# Side-chain edits at the interface of a helical minibinder and a bacterial cytoplasmic protein

The target is a cytoplasmic protein from the Terrabacteria group, or possibly one domain of it: MLEIFKKMIGDKKEYKMMMARVEALPEDYQFVFKKIQNYMWNFSSGNGMDMLHMQYELIDLFEAGAAEGRQVLEITGDDVASFADELVANAKTYMVKYREDLNQSIKERLGKNKFNQ

The starting design is a minibinder of 78 residues: SNGLTPAETKQLTAELIWAIEMVEIQKKELQAAKKRLKKAQDDGDDDKAAAAQDEVNDHKHNIKIFKGIVAGLTAALQ

Computed backbone of the complex, before any changes:
Amino acid sequence: MLEIFKKMIGDKKEYKMMMARVEALPEDYQFVFKKIQNYMWNFSSGNGMDMLHMQYELIDLFEAGAAEGRQVLEITGDDVASFADELVANAKTYMVKYREDLNQSIKERLGKNKFNQ
Amino acid sequence: SNGLTPAETKQLTAELIWAIEMVEIQKKELQAAKKRLKKAQDDGDDDKAAAAQDEVNDHKHNIKIFKGIVAGLTAALQ
């Protein structure tokens, strides 16, 4: 129980720290990030942690681009939706592994019915 | 009663708690966006009002998403 509360506080703190990094970006970067972030929530298969992982990587990319003086659309391309779709696809690649682990566990359990005796 | 292992129960419980936390975060940000919208409207700043309204709409949508996740995880844990 205490570890669950500690993790919730840590996750909330990490989310706030992530958004503080976003708010330190140039205004156009902030807008595009928030639009991509909100778009990605539509595709979450769980509680959003898969999408959060890719959002942290997006912040790293945007910070690097901003530090080089690049415009945000130089990084995403003009088709921001296609760029965001690639982020979603990469986030789902992490979920594919969890899905494969689930299916493997089912196959092991059903092939050895003794586990339910 | 739900056929979950203790490990699966622990994992789904952690996911539920985070989804609840995201609802609360989005609700707080929604209220902040509503204040910005009212101020922009009172100032007659159409550009800021449009931006704040967009933020309001986004937070309302996110609340709907995460409330759905909360409901699904709650049902799975029962």

Two binder helices face the site. In the starting model, helix 1 lies against the target's helical residues I4, M8, D11, Y15, M49 and L52 and reaches N47, in a target loop that runs from S44 to N47. Helix 2 passes along target K35, N38, W41 and N42 toward the same loop.

All structures and outcomes here are computed, and none is measured by experiment. Each mutant carries one edit to the binder and is compared with the baseline, the best design up to that point.

## 1. Binder position 62

The model suggests that N to Q at position 62 leaves affinity for the target far lower than before. N62, on helix 2, forms a hydrogen bond with target N38. Glutamine offers the same amide one methylene farther out, which may spoil the spacing, but the mutant cannot be placed reliably enough to confirm this. The starting design remains the baseline.

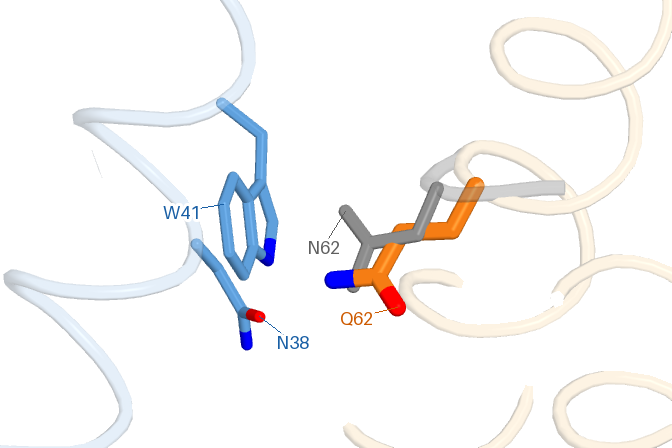
N to Q at position 62, laid onto the earlier design's pose, with the old side chain in gray, the new one in orange, and target N38 and W41 in blue. Here and below, any dashes link polar atoms that lie close in one sampled model; the text follows the consensus of the predictions, so the two can differ.

## 2. Binder position 19

The edit is A to H at position 19, and the predicted hold on the target is much tighter. A19, on helix 1, only grazes target N47, whereas H19 rests against G46. Binder E15 also gains hydrogen bonds to the backbone of target G48 and M49 and packs against M49. Glycine leaves its backbone accessible to a ring, and the histidine may both cover that surface and help seat E15. H19 is carried forward.

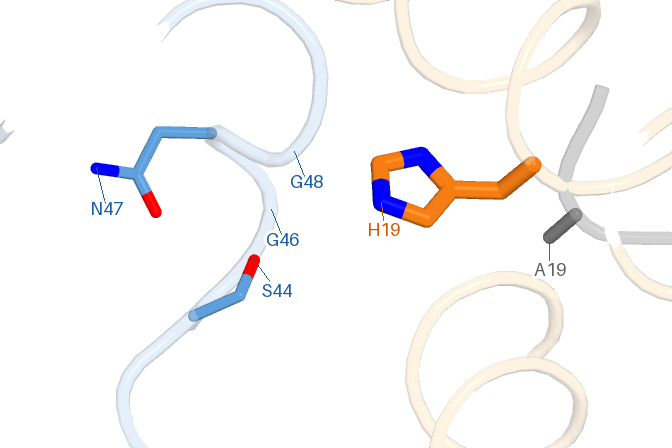
A to H at position 19, beside target S44, G46, N47 and G48.

## 3. Binder position 17

Checked in silico, I to G at position 17 looks like a downgrade. I17, on helix 1, nestles against target I4, K7 and M8, while glycine keeps no consistent contact. The likely cost is the loss of nonpolar packing, perhaps compounded by glycine's weak preference for helices. The baseline keeps I17.

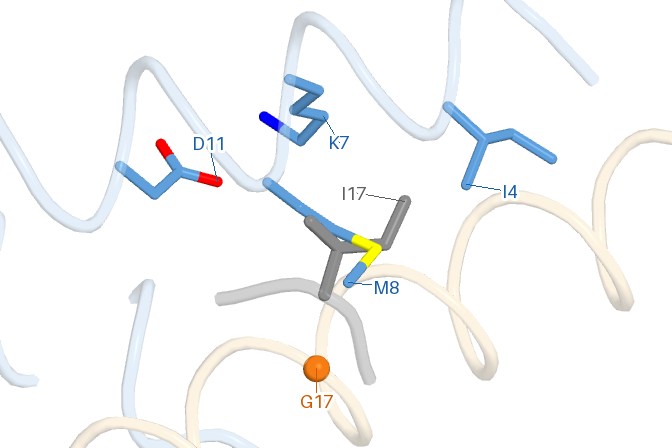
I to G at position 17, facing target I4, K7, M8 and D11.

## 4. Binder position 14

In the mutant with A to K at position 14, the binder's modelled hold is weaker. A14, on helix 1, lightly brushes target K7 and M49. The lysine brings a positive charge close to target K7, and binder I17 loses its packing against that residue. Repulsion between the two lysines is a plausible cause, and the edit is dropped.

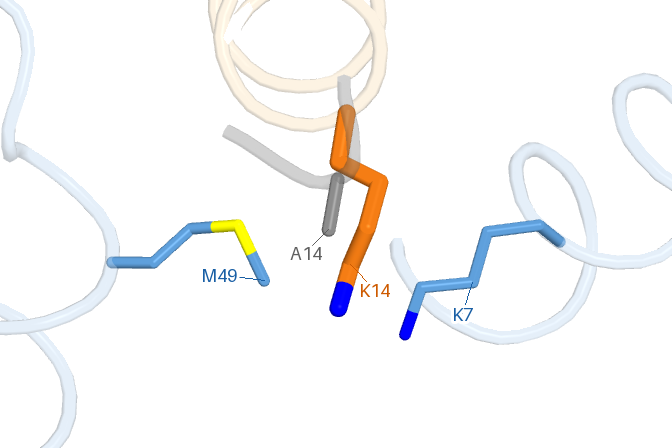
A to K at position 14, near target K7 and M49.

## 5. Binder position 17

The model suggests that Y in place of I at position 17 lowers affinity. Where isoleucine meets target I4, K7 and M8, tyrosine makes only a glancing contact with I4. The larger side chain thus packs less, probably because its long, rigid ring fits this patch poorly. I17 stays.

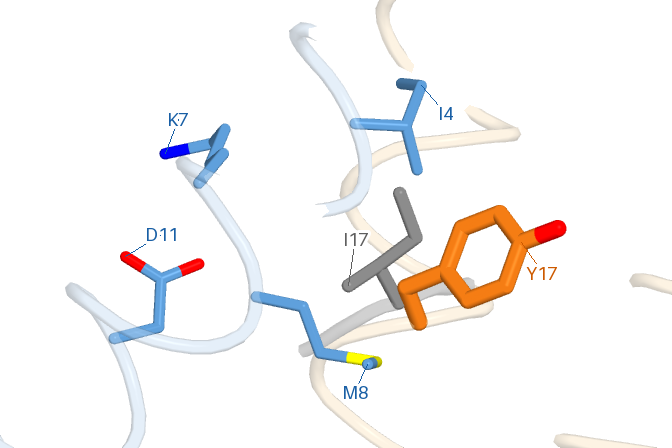
I to Y at position 17, with target I4, K7, M8 and D11.

## 6. Binder position 66

Changing F to Y at position 66 makes the predicted hold far looser. F66, on helix 2, lies against target W41, and the mutant has no dependable modelled position on the target. Tyrosine adds only a hydroxyl, so one possible reading is that this group lacks room or a hydrogen-bond partner. The baseline retains F66.

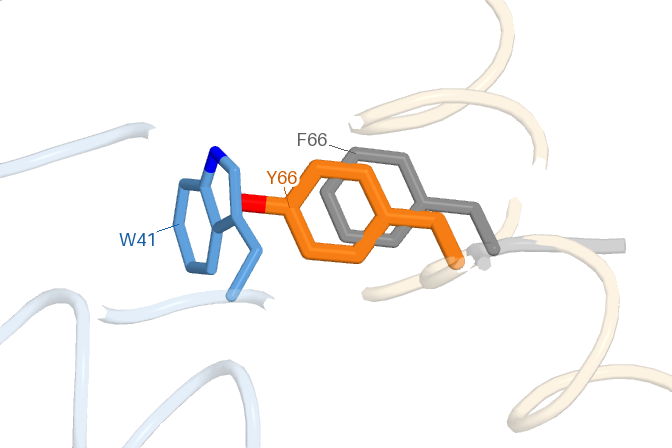
F to Y at position 66, laid onto the earlier design's pose beside target W41.

## 7. Binder position 19

Tested computationally, H to N at position 19 appears to be a step down. The histidine's packing on target G46 gives way to a faint contact with N47. Binder E15 gains a hydrogen bond to target N47 but loses its bonds to the G48 and M49 backbone, along with its packing on M49. That exchange seems unfavorable, and H19 is kept.

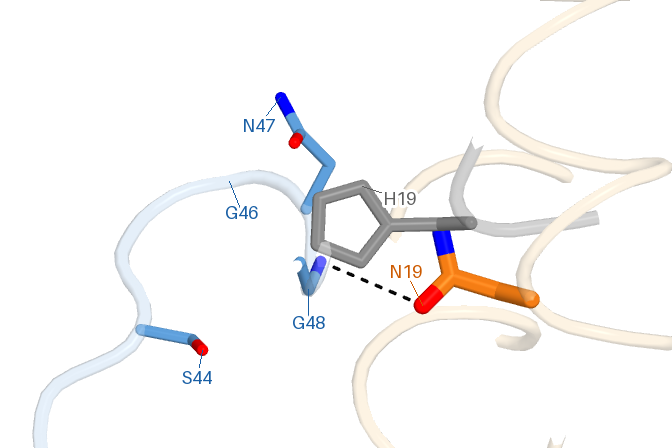
H to N at position 19, alongside target S44, G46, N47 and G48.

## 8. Binder position 21

With E to V at position 21, the binder's hold is predicted to be stronger. In the baseline, E21 on helix 1 leans on target K12, whereas valine contacts M8, D11 and K12. Binder E24 also gains a salt bridge with target K12, and binder A14 settles against target M49. Valine plausibly improves nonpolar packing and removes a negative charge near target D11, leaving E24 to pair with the lysine. V21 joins H19 in the baseline.

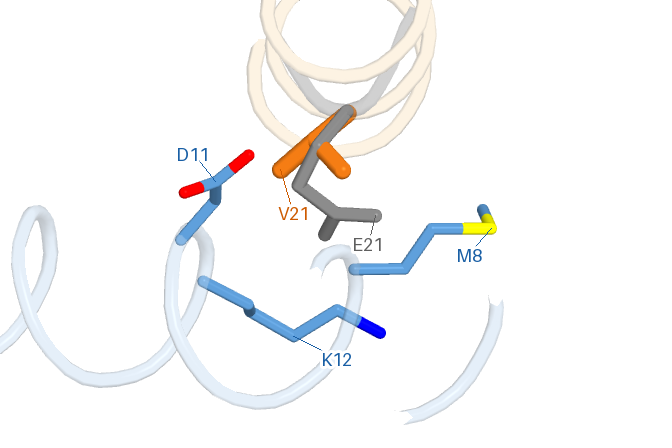
E to V at position 21, facing target M8, D11 and K12.

## 9. Binder position 19

The model suggests that H to A at position 19 leaves affinity about where it was. Alanine gives up the contact with target G46, and binder A14 no longer packs against target M49. However, binder M22 gains packing on target W41, and binder E15 is relieved of a close approach to the like-charged target D50 without losing its backbone partners. These changes may offset one another. The baseline keeps H19.

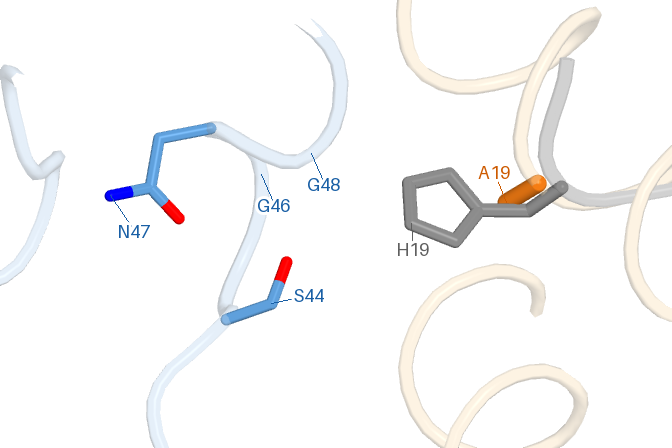
H to A at position 19, with target S44, G46, N47 and G48.

## 10. Binder position 25

The edit is I to W at position 25, and the computed hold is neither appreciably tighter nor looser. I25, on helix 1, touches target K12 and Y15. Tryptophan keeps Y15 and trades K12 for target K16 and M19. The extra bulk appears to relocate the packing without improving it, so I25 remains.

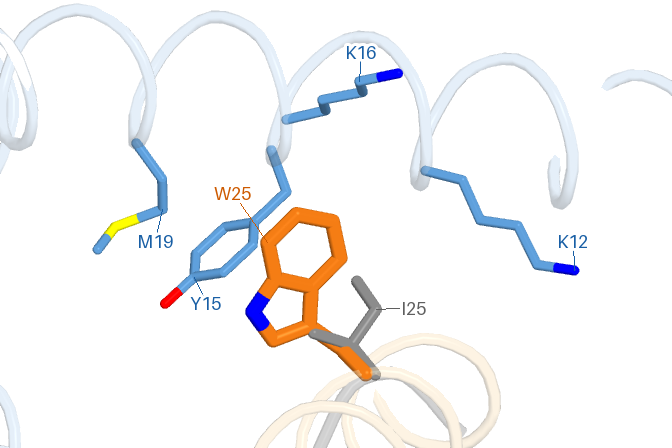
I to W at position 25, near target K12, Y15, K16 and M19.

## 11. Binder position 17

Checked in silico, I to V at position 17 looks roughly neutral. Valine still meets target K7 and M8, although it loses I4, and binder A14 loses its packing on target M49. Set beside glycine and tyrosine, this result suggests that a compact, branched aliphatic side chain supplies most of what the position needs. The baseline is unchanged.

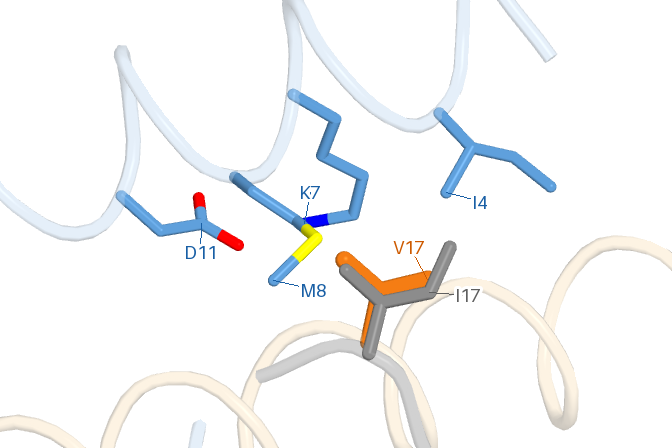
I to V at position 17, beside target I4, K7, M8 and D11.

## 12. Binder position 69

In the mutant with I to H at position 69, the predicted hold is stronger. In the baseline, I69 on helix 2 rests on target S44. Histidine spreads across S44, S45 and G46 and forms a hydrogen bond to the S44 backbone. A polar ring probably suits this loop because it can engage backbone groups that a hydrocarbon cannot. The gain comes despite lost packing of binder A14 on target M49 and of binder E15 on target G46. H69 enters the baseline with H19 and V21.

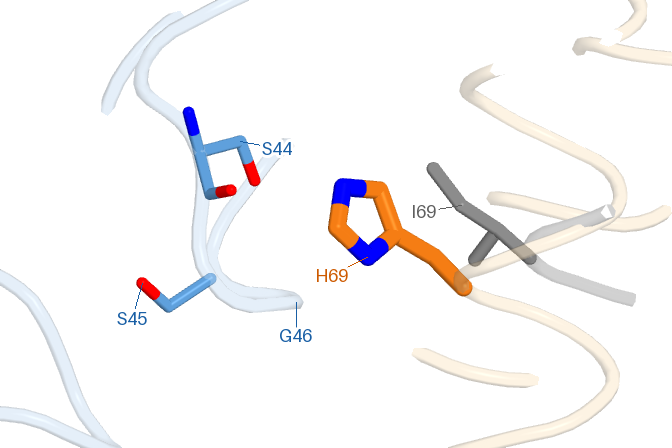
I to H at position 69, alongside target S44, S45 and G46.

## 13. Binder position 65

According to the model, I to S at position 65 leaves affinity lower than before. I65, on helix 2, sits against target W41 and N42, whereas serine makes no lasting contact. It is probably too short and polar to cover the tryptophan's ring, and the edit is not kept.

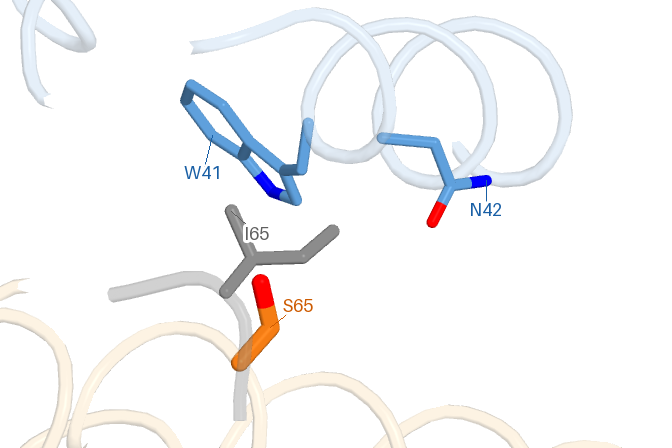
I to S at position 65, facing target W41 and N42.

## 14. Binder position 19

Changing H to A at position 19, now in a baseline containing H69, loosens the predicted hold. Alanine loses target G46 and only skims N47. Binder E15 loses its hydrogen bonds to the backbone of target G48 and M49, as well as its packing on M49. New contacts from binder W18, M22 and H69, to target Y15, W41 and S44 respectively, apparently do not compensate.

The same edit is about neutral in mutant 9, where those E15 bonds survive, so the value of H19 may lie largely in supporting them. H19 is retained.

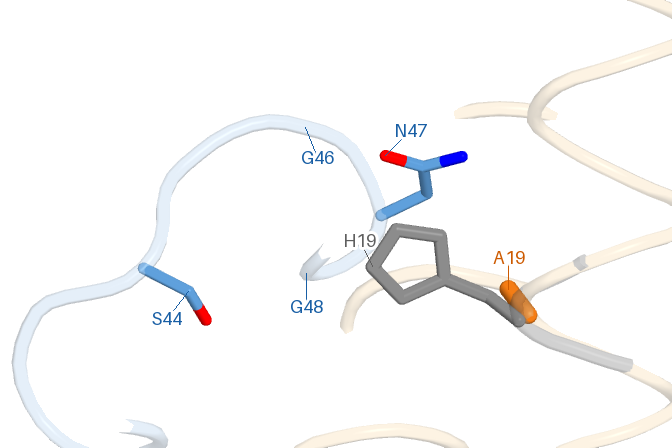
H to A at position 19, near target S44, G46, N47 and G48.

## 15. Binder position 66

Evaluated computationally on the current baseline, F to Y at position 66 looks like a severe downgrade. F66 still lies against target W41, and the tyrosine mutant again yields no trustworthy arrangement of the complex. Adding V21 and H69 does not appear to make the hydroxyl any more tolerable. F66 stays.

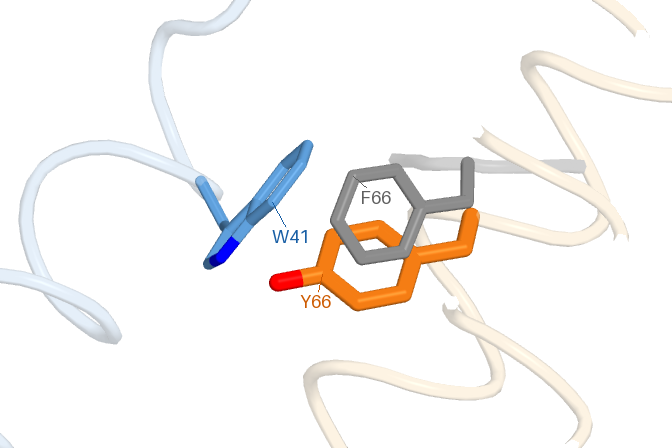
F to Y at position 66, beside target W41.

## 16. Binder position 26

With Q to I at position 26, the binder's modelled hold is weaker. Q26, on helix 1, has only marginal contact with target Y15, and isoleucine has none that persists. Farther away, binder E15 loses its hydrogen bond to the backbone of target M49. That loss may contribute, but the local contacts do not explain the result. The edit is set aside.

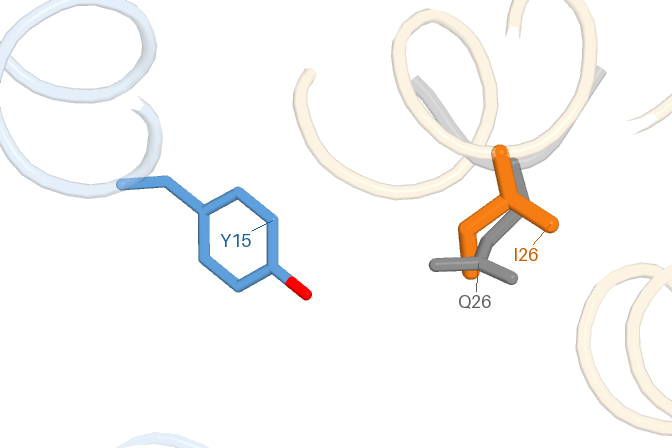
Q to I at position 26, near target Y15.

## 17. Binder position 58

The model suggests that D to H at position 58 leaves affinity far lower. D58, on helix 2, forms a salt bridge with target K35 and a hydrogen bond with N38. Histidine is bulkier and carries no negative charge, so it probably cannot sustain this pairing, though the mutant's placement is too uncertain to show its contacts. The baseline keeps D58.

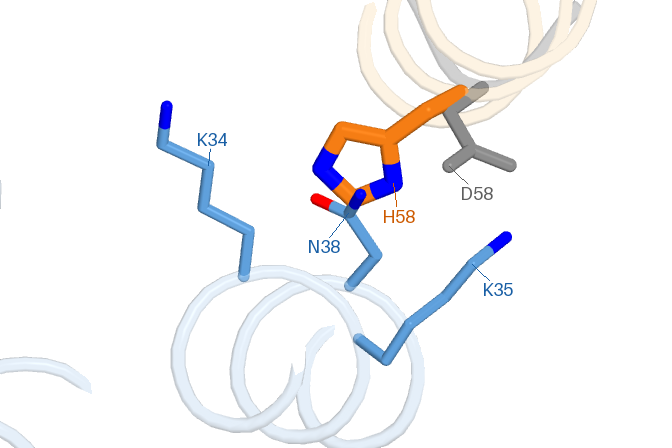
D to H at position 58, laid onto the earlier design's pose with target K34, K35 and N38.

## 18. Binder position 17

The edit is I to P at position 17, and the predicted hold is much looser. Proline still meets target I4, K7 and M8. Binder A14 and W18 gain backbone hydrogen bonds to target K7 and D11 respectively, while binder E15 gains packing on target G46 and loses its bond to the M49 backbone. These contacts hardly account for so large a drop. Proline lacks the amide hydrogen that a helix needs, so strain in helix 1 is a likelier cause. I17 is retained.

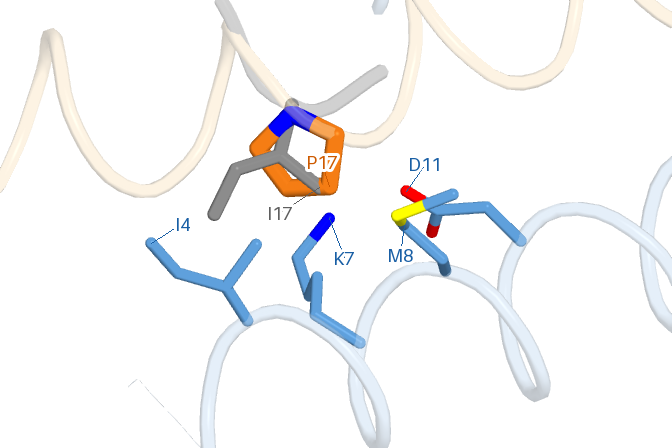
I to P at position 17, facing target I4, K7, M8 and D11.

## The resulting design and the target's preferences

The best design overall is mutant 12: SNGLTPAETKQLTAELIWHIVMVEIQKKELQAAKKRLKKAQDDGDDDKAAAAQDEVNDHKHNIKIFKGHVAGLTAALQ

It combines A to H at position 19, E to V at position 21 and I to H at position 69. Its interface is modelled with confidence, and it is predicted to bind far better than the starting design.

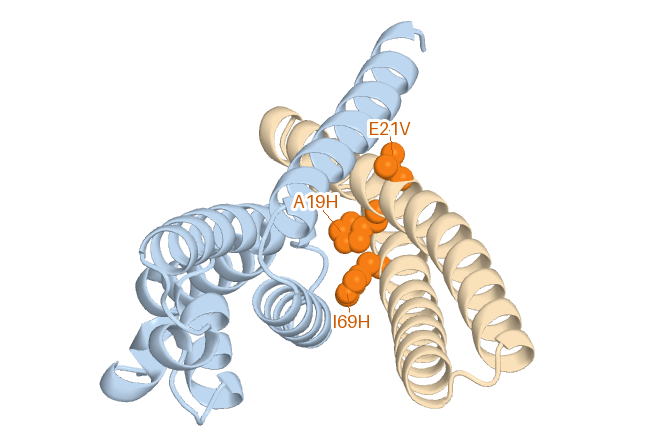
The whole final complex, with the target in pale blue, the binder in pale orange and the side chains that differ from the start as orange spheres.

On binder helix 1, the predictions favor compact aliphatic side chains around target M8: isoleucine or valine at position 17, and valine at 21, with E24 nearby to pair with target K12. Binder W18 lies against target D11, W41, G48, M49 and L52, and binder E15 bonds to the backbone of G48 and M49. The roles of E15, W18 and E24 are inferred from contacts, since none is edited directly.

At the target loop, the predictions favor histidine at binder positions 19 and 69, although the benefit of H19 depends on the rest of the sequence. Along helix 2, they favor nonpolar I65 and F66 against target W41, with the short polar side chains of D58 and N62 engaging target N38 and the charge of D58 matching target K35.

The edits with the largest predicted cost are proline at binder position 17, histidine at 58, glutamine at 62 and tyrosine at 66. The models also disfavor lysine at 14 beside target K7, glycine or tyrosine at 17, asparagine at 19, isoleucine at 26 and serine at 65, while tryptophan at 25 brings no clear gain. Overall, they favor closely fitted side chains against the target's helices and polar rings against its loop.